# Side-chain substitutions in a minibinder for GDP-mannose pyrophosphatase

The target is a bacterial GDP-mannose pyrophosphatase, or possibly one domain of it.

Target sequence: MSPTRSWKDLEEETVFSVPFVSISRTHSVRDGDGRRARFYRLHFPDWANIFAITPEDEVVFVHQFRQGVMEYTLELPGGVMEPGEDPLEGARRELVEETGYTSDEWITLGPVYPNPAIQDNRCTTFIARNARLTHPTAFDTDEELEIETIPLAQVAERTLHGQVTNAVIVAGLARALAELGVLNQRR

The starting design, a 67-residue minibinder: NPELEIDLVQAMLVTALQTPEDNEDDVTVTVVDANDGDDILSRTLNKEETDLLRDVARSLLRQAFGQ

Folding the sequences together gives this model.
């Protein structure tokens, strides 16, 4: 088995920042041969998304406009954690803010790195069981997120056939469906 | 708005890559929340900042794609 070449940071310096996002520059050395190189690292807040399933076995989705592709994409509700926020409490907050749904029964799944080559944040998927619409979605605001509920039995097939195109969401769906024992279910 | 700051930083990196190295003018980058059109964030970059972000963006591309 060949040794894995890894790097150590000798120095790290913030070279650009705004209140919640920063860029650092590292001076790093590679194990094994001592090669030195400069890298950059994006420091983003952590994310969460929520697989919210209703008592009627429907999963709550949102349509999100994504500027990078200029399309609405079908996604799990979710968002960015606030500084110092417990990830579960952030997930509860995002679910109710975006959809009006709440739940008292939560399961934490493993995180993913959205882009580990260049950024250090995690995205954690949560399952919210027995989710119910408890806050008015017709709140008198200009918030534009369209909500779609999809029967649980259809979620795997829709994911497989490319109806969900955000890689972080696909990863969360795969984990949630596997946890619920329905990953290979098709209709 | 941390989500908009993510968008801003990404837009600044792209803009810096597209700005010629001999450009001496300030460059303004603006992002808006596509789902809430009233939420806007803008940053003006001087030449030093543009040159820095161009170097950052080139390095990040090499890191991401293994070139």
């Amino acid at each position: 088995m060949s040794p894995t070449r890894s790097w150590k940071d000798l120095e790290e310096e913030t070279v650009f920042s705004v209140p919640f996002v920063s860029i650092s520059r590292t001076h790093s050395v590679r194990d094994g041969d001592g090669r030195r190189a400069r890298f950059y690292r994006l420091h983003f807040p952590d994310w969460a998304n929520i697989f919210a399933i209703t008592p009627e076995d429907e999963v709550v989705f949102v349509h999100q406009f994504r500027q990078g592709v200029m399309e609405y994409t079908l996604e799990l509700p979710g968002g960015v954690m606030e500084p110092g926020e417990d990830p579960l409490e952030g997930a509860r907050r995002e679910l109710v803010e975006e959809t009006g749904y709440t739940s008292d029964e939560w399961i934490t799944l493993g995180p993913v790195y959205p882009n580990p080559a260049i950024q250090d944040n995690r995205c954690t998927t949560f399952i919210a069981r027995n989710a119910r619409l408890t806050h008015p979605t017709a709140f008198d605001t200009d918030e534009e997120l369209e909500i779609e509920t999809i029967p649980l039995a259809q979620v795997a097939e829709r994911t497989l056939h490319g109806q969900v195109t955000n890689a972080v969401i696909v990863a969360g769906l795969a984990r949630a469906l596997a946890e619920l024992g329905v990953l290979n279910q098709r209709r | 708005n941390p989500e908009l700051e993510i968008d801003l930083v990404q837009a600044m990196l792209v803009t810096a890559l597209q700005t010629p190295e001999d450009n001496e003018d300030d460059v303004t980058v603006t992002v808006v929340d596509a789902n809430d059109g009233d939420d806007i964030l803008s940053r003006t970059l001087n030449k030093e900042e543009t040159d820095l972000l161009r170097d950052v963006a080139r390095s990040l591309l090499r890191q991401a794609f293994g070139q």

The site on the target is largely hydrophobic and aromatic. Its strands contribute Phe16, Val18, Val21, Ile23, Tyr40 and Leu42, along with the charged Arg38, and its loops add Phe20, Phe44, Pro45 and Ile118. The binder meets it mainly with two helices.

All structures and outcomes here are computed predictions, not measurements. Each mutant is built on the running best and compared with it. Substituted residues always belong to the binder, and the partners they touch belong to the target.

## Mutant 1

This mutant has valine in place of Ile6 and isoleucine in place of Val56. Ile6, on the first helix, rests against Phe44 and Pro45, while Val56, on the second, meets Ile23 and Tyr40. With these installed, the design is predicted to be an equivalent binder, and the starting design remains the running best.

Both positions keep their partners, and the binder's Gln10 now reaches Phe44. Exchanging similar branched side chains probably preserves the fit.

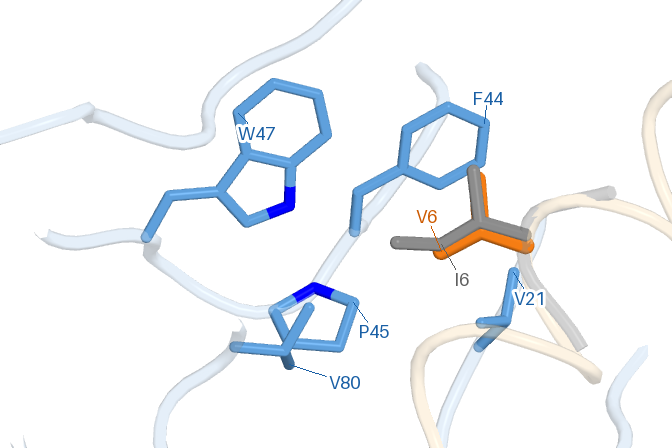
Valine in place of Ile6 near the target's Val21, Phe44, Pro45, Trp47 and Val80, with the old side chain gray, the new one orange and target residues blue. Dashes in these pictures mark polar contacts in a single prediction; some don't hold up in repeat predictions, and the text doesn't count them.

## Mutant 2

Tyrosine goes in place of Gln63, a second-helix residue that lies against Phe39 and hydrogen-bonds to the backbone of Tyr40 and Ala117. Following this substitution, the binder is expected to bind less tightly, so it is dropped.

The tyrosine adds packing with Tyr40 and Ile118 but loses the Ala117 bond, and the binder's Asn35 leaves Leu145. A rigid ring may sit poorly where a flexible chain fits.

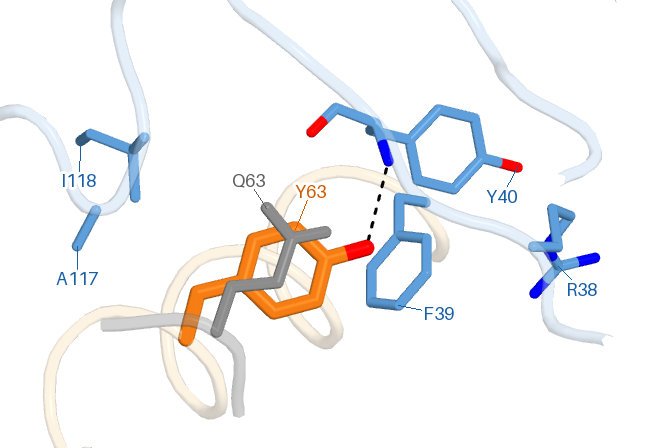
Tyrosine in place of Gln63, with the target's Phe39, Tyr40, Ala117 and Ile118.

## Mutant 3

The second helix takes glutamate in place of Asp55 and glutamine in place of Ala64. Asp55 only grazes Tyr40, and Ala64 only grazes Ala117 and Ile118. This pair strengthens the modelled interaction and becomes the running best.

Glu55 forms a salt bridge with Arg38 and packs against Tyr40, while the binder's Gln64 hydrogen-bonds to Asn115. The binder's Asn35 lets go of Phe65 and Leu145. Longer side chains seem to reach polar partners that the short ones miss, though the credit cannot be divided.

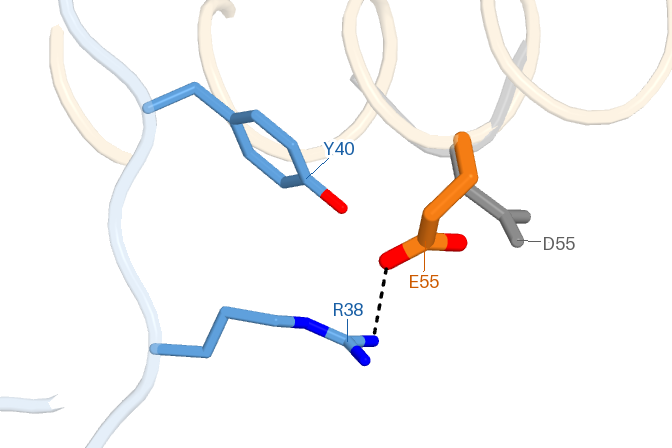
Glutamate in place of Asp55, with the target's Arg38 and Tyr40.

## Mutant 4

Here isoleucine is in place of Glu5 and serine in place of Val56. Glu5, on the first helix, lies along Val18, Pro19, Phe20 and Val21, hydrogen-bonding to the backbone of the last two. Val56 covers Ile23 and Tyr40. Relative to the running best, the pair is likely very detrimental to binding and is discarded.

Ile5 keeps only its packing with Phe20 and Val21, and Ser56 keeps only Tyr40. The binder's Val9 also leaves Ile23. A small polar serine plausibly suits that greasy patch badly, but either substitution could be responsible.

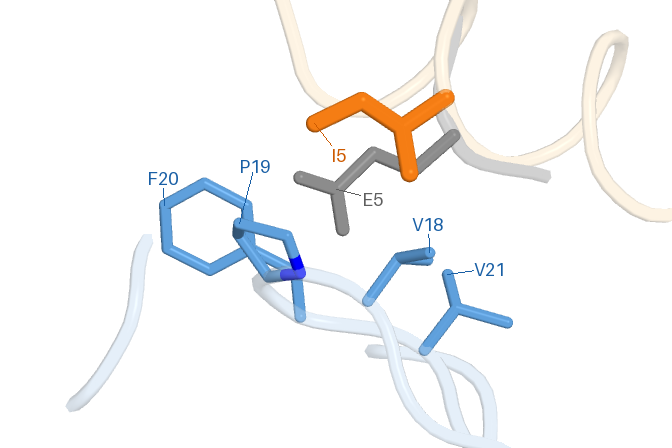
Isoleucine in place of Glu5, with the target's Val18, Pro19, Phe20 and Val21.

## Mutant 5

Histidine goes in place of Asn1, at the binder's tip, which just brushes Phe20. As far as predicted binding goes, the substitution is neutral, and it is not kept.

His1 is similarly distant, and the binder's Pro2 loses Val80. The position probably lies too far out to matter.

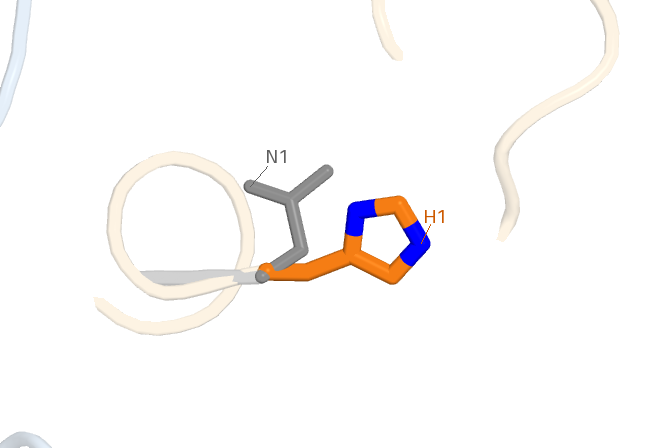
Histidine in place of Asn1, with no target residue near enough to be drawn.

## Mutant 6

The first helix takes alanine in place of Gln10, which skims Phe44, and phenylalanine in place of Met12, which rests on Phe16. With these, predicted binding weakens sharply, and the running best stands.

The complex has no reliable modelled arrangement, so no contacts explain the loss. A stiff ring might clash where methionine can bend, but the alanine cannot be ruled out.

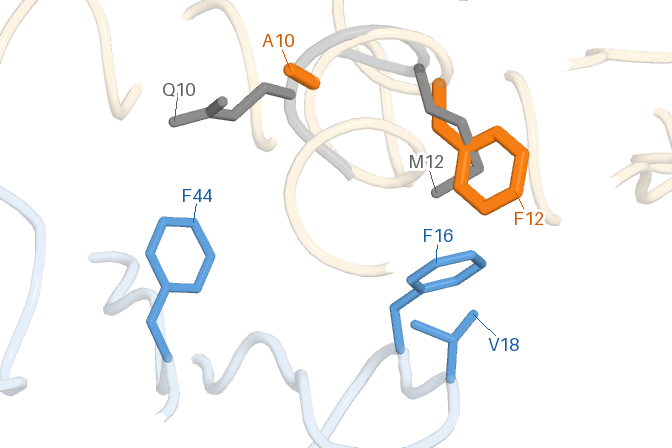
Phenylalanine in place of Met12 and alanine in place of Gln10, with the target's Phe16, Val18 and Phe44.

## Mutant 7

Tyrosine goes in place of Glu55, which pairs with Arg38 and leans on Tyr40. With it installed, the design is predicted to be an inferior binder, so the glutamate stays.

Tyr55 still touches Tyr40 but offers Arg38 only a hydrogen bond. The binder's Leu52 loses Val15, and its Gln63 loses the Ala117 bond. A neutral hydroxyl appears to be a poor replacement for a negative charge beside arginine.

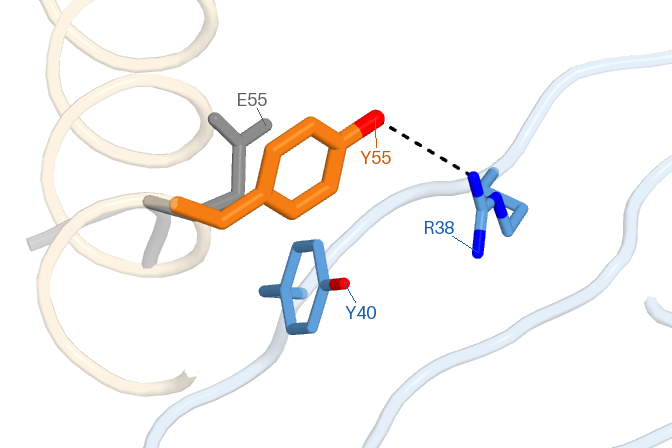
Tyrosine in place of Glu55, with the target's Arg38 and Tyr40.

## Mutant 8

This mutant has asparagine in place of Glu5 and arginine in place of Gln63. Both old residues hydrogen-bond to the target's backbone, Glu5 at Phe20 and Val21, and Gln63 at Tyr40 and Ala117. Following these substitutions, the binder is expected to bind about as tightly as the running best, which is retained.

Asn5 touches Val18 and Pro19, Arg63 touches Phe39, and those hydrogen bonds all disappear. They may be dispensable, or offset by the binder's Asn35 regaining Phe65 and Leu145 and its Leu45 reaching Phe16.

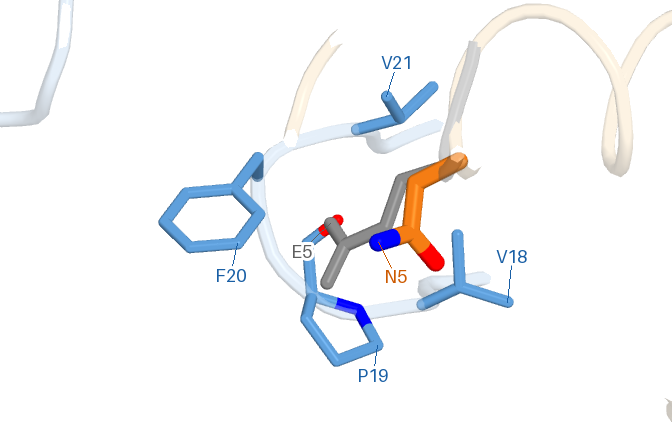
Asparagine in place of Glu5, with the target's Val18, Pro19, Phe20 and Val21.

## Mutant 9

Phenylalanine goes in place of Pro2, which opens the first helix against Phe20 and Val80, and arginine in place of Asn35, a loop residue loosely near the target's Gln64, Asp142 and Glu143. The pair leaves the modelled interaction essentially alone and is not adopted.

Phe2 extends its packing to Glu82 and Pro83, and Arg35 meets Leu145. Extra contact at these outlying positions apparently adds little.

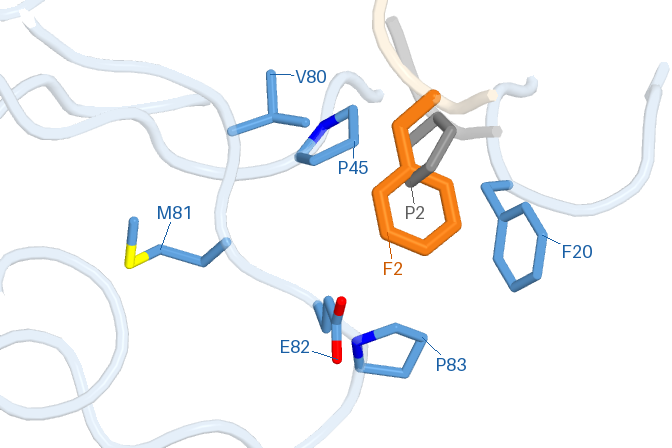
Phenylalanine in place of Pro2, with the target's Phe20, Val80, Glu82 and Pro83.

## Mutant 10

Valine goes in place of Leu60, which sits on the second helix among Tyr40, Leu42 and Ile118. Relative to the running best, this is likely detrimental to binding, and the leucine stays.

Val60 touches only Ile118. Although still hydrophobic, it seems too short to fill the space up to Tyr40 and Leu42.

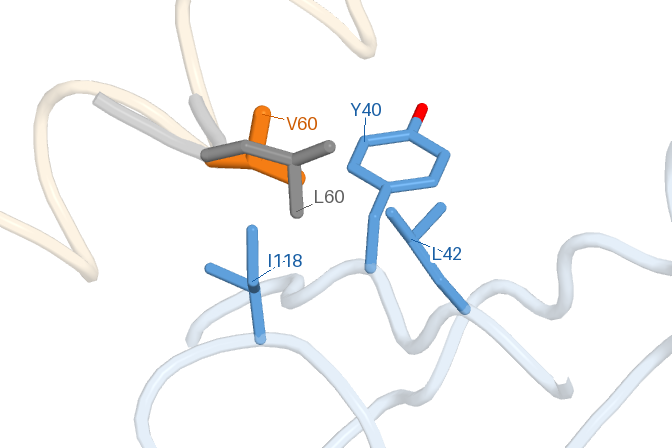
Valine in place of Leu60, with the target's Tyr40, Leu42 and Ile118.

## Mutant 11

Phenylalanine goes in place of Val56, the contact for Ile23 and Tyr40. As far as predicted binding goes, the substitution is severely detrimental, and it is discarded.

No dependable placement of the binder emerges, so the reason is inferred from size. Isoleucine is accommodated in mutant 1, but an aromatic ring probably overfills the space.

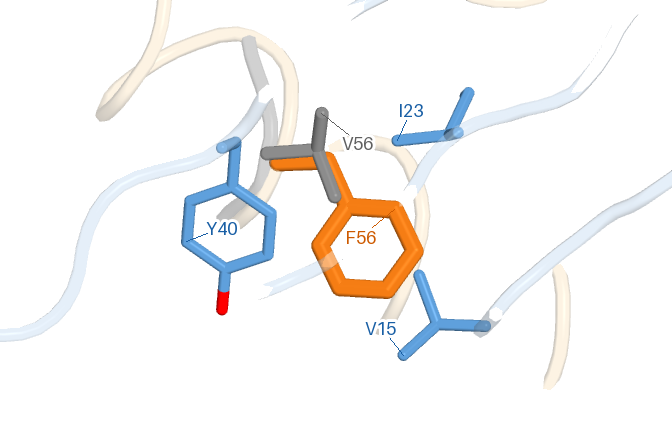
Phenylalanine in place of Val56, with the target's Val15, Ile23 and Tyr40.

## Mutant 12

This mutant has glutamate in place of Asp36, a loop residue near the like-charged Glu143, and alanine in place of Leu60, which touches Tyr40, Leu42 and Ile118. With these, predicted binding weakens, and neither is kept.

Glu36 makes no lasting contact, and Ala60 retains only Ile118. The resemblance to mutant 10 suggests that shortening position 60 is the main cost.

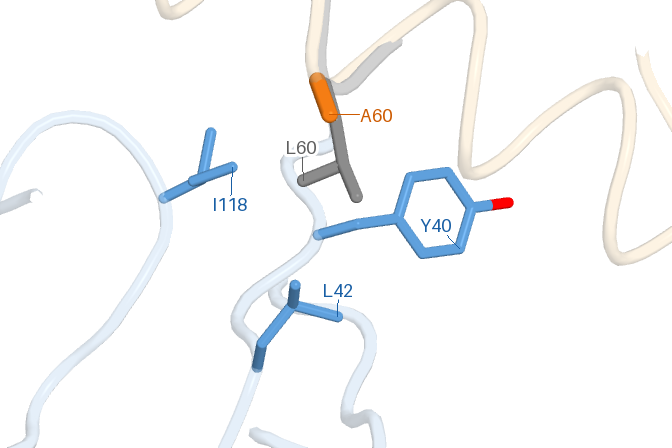
Alanine in place of Leu60, with the target's Tyr40, Leu42 and Ile118.

## Mutant 13

Tyrosine goes in place of Glu5, which runs along Val18 through Val21 and bonds to the backbone there. With it installed, the design is predicted to be a far superior binder and becomes the running best.

Tyr5 packs against Val18, Pro19 and Phe20 without those hydrogen bonds. The binder's Leu45 and Glu49 gain Phe16, its Asn35 bonds to the Phe65 backbone, and its Val9 leaves Ile23. A broad aromatic face probably covers this nonpolar patch better than a carboxylate or the smaller asparagine and isoleucine.

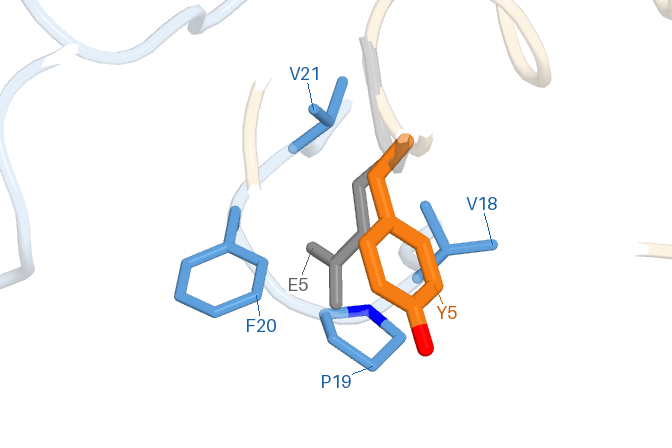
Tyrosine in place of Glu5, with the target's Val18, Pro19, Phe20 and Val21.

## Mutant 14

The first helix takes alanine in place of Glu3 and valine in place of Ile6. In the running best, Glu3 forms a salt bridge with Arg66 and touches Val80, while Ile6 meets Phe44, Pro45 and Val80. Following these substitutions, the binder is expected to bind just as tightly, and the running best is unchanged.

Ala3 keeps Val80 but loses the salt bridge, and Val6 loses Val80. Unlike the Arg38 pairing, the Arg66 pairing seems to contribute little.

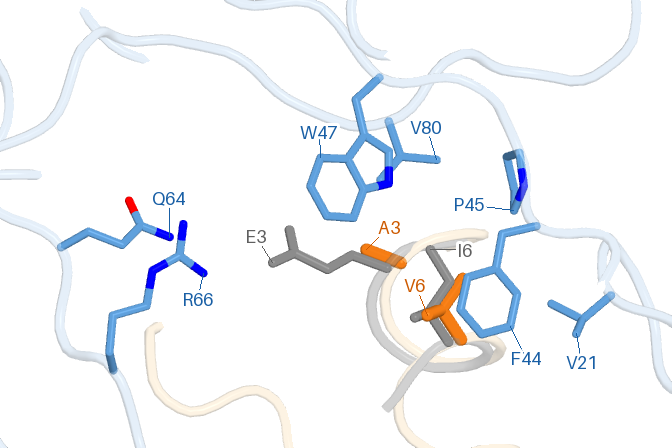
Valine in place of Ile6 and alanine in place of Glu3, with the target's Phe44, Pro45, Arg66 and Val80.

## Mutant 15

Valine goes in place of Ile6, beside Phe44, Pro45 and Val80, and alanine in place of Thr30, a first-strand residue with no stable partner. The pair leaves the modelled interaction much as it is and is not carried forward.

Val6 holds Phe44 and Pro45, which appears sufficient, and Ala30 stays clear of the target.

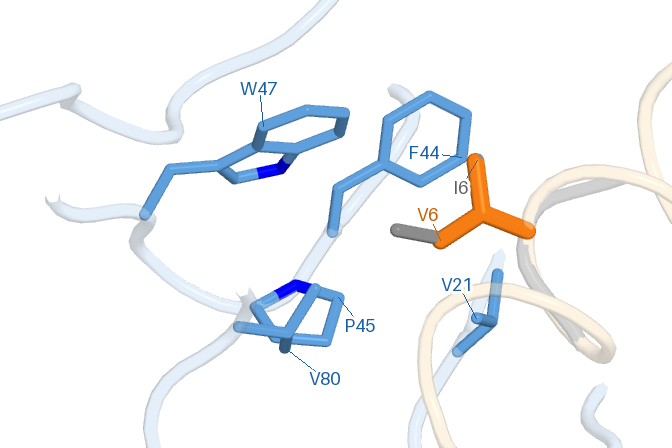
Valine in place of Ile6, with the target's Phe44, Pro45 and Val80.

## Mutant 16

Proline goes in place of Ala34, a loop residue resting on Phe65. Relative to the running best, this is likely neutral for binding, so the alanine remains.

Pro34 makes the same contact. Either small nonpolar side chain seems to serve against this ring.

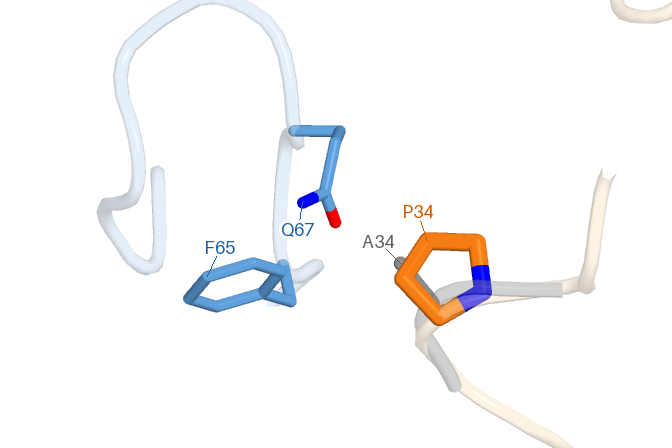
Proline in place of Ala34, with the target's Phe65 and Gln67.

## Mutant 17

This mutant has aspartate in place of Pro2, which touches Phe20 and Val80, and methionine in place of Glu55, the partner of Arg38. As far as predicted binding goes, the pair is detrimental, and it is dropped.

Asp2 keeps both contacts, while Met55 loses the salt bridge and scarcely reaches Tyr40. Mutant 7 points to the missing charge as the likelier cause, though an aspartate against nonpolar residues may also cost something.

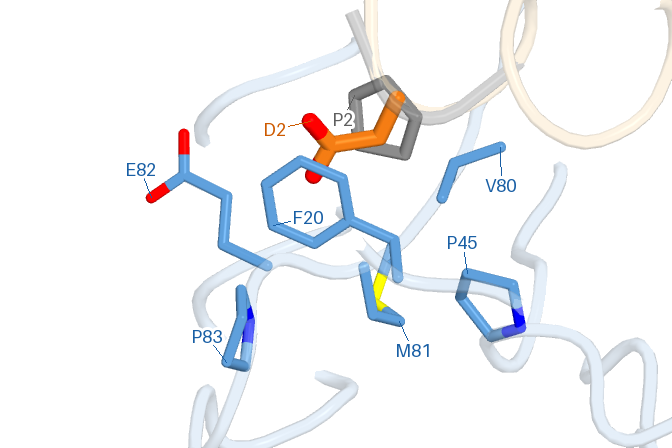
Aspartate in place of Pro2, with the target's Phe20, Val80, Glu82 and Pro83.

## Mutant 18

Valine goes in place of Ile6 on its own, at the contact with Phe44, Pro45 and Val80. With this substitution, predicted binding holds steady, and the isoleucine stays.

Val6 again gives up only Val80, suggesting that isoleucine's extra carbon matters little.

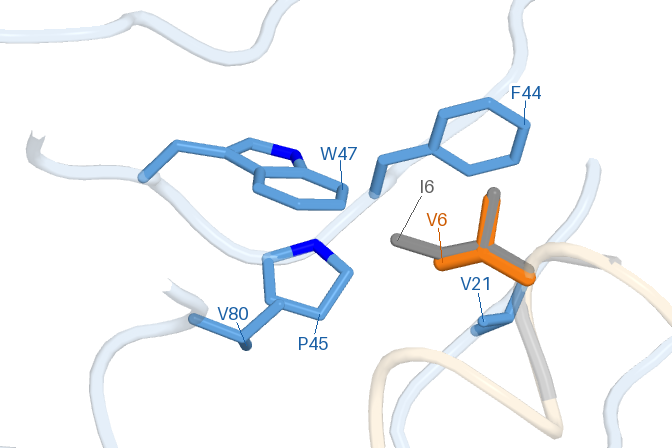
Valine in place of Ile6, with the target's Val21, Phe44, Pro45, Trp47 and Val80.

## The best design and what the target favors

The best design overall is mutant 13, with tyrosine in place of Glu5, glutamate in place of Asp55 and glutamine in place of Ala64. It is predicted to bind far better than the starting design, with a confidently modelled interface.

Final sequence: NPELYIDLVQAMLVTALQTPEDNEDDVTVTVVDANDGDDILSRTLNKEETDLLREVARSLLRQQFGQ

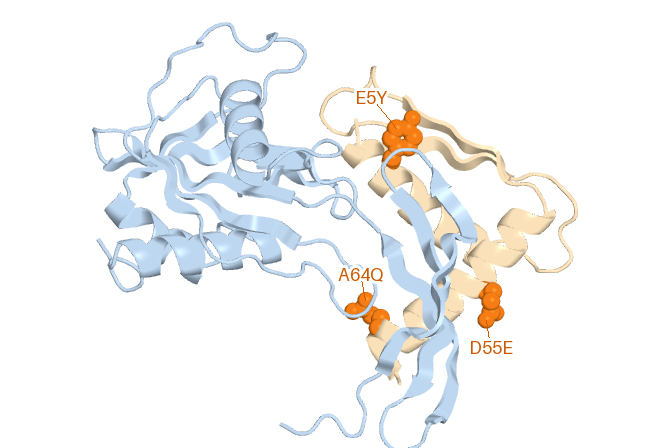
The whole final complex, with the target pale blue, the binder pale orange and the side chains that differ from the start as orange spheres.

On the binder's first helix, the predictions favor tyrosine at position 5, against the target's Val18, Pro19 and Phe20, and either isoleucine or valine at 6, against Phe44 and Pro45. On the second helix, they favor glutamate at 55 to pair with Arg38, a compact branched side chain at 56 for Ile23 and Tyr40, and leucine at 60 to span Tyr40, Leu42 and Ile118. Glutamine at 64 reaches Asn115, though its own contribution is never isolated. Binder positions 1, 3, 30, 34 and 35 appear tolerant.

The predictions disfavor aromatic rings at 56 and 63, shorter side chains at 60, and loss of the negative charge at 55. Two pairs also look best avoided, with the blame unresolved: isoleucine at 5 with serine at 56, and alanine at 10 with phenylalanine at 12.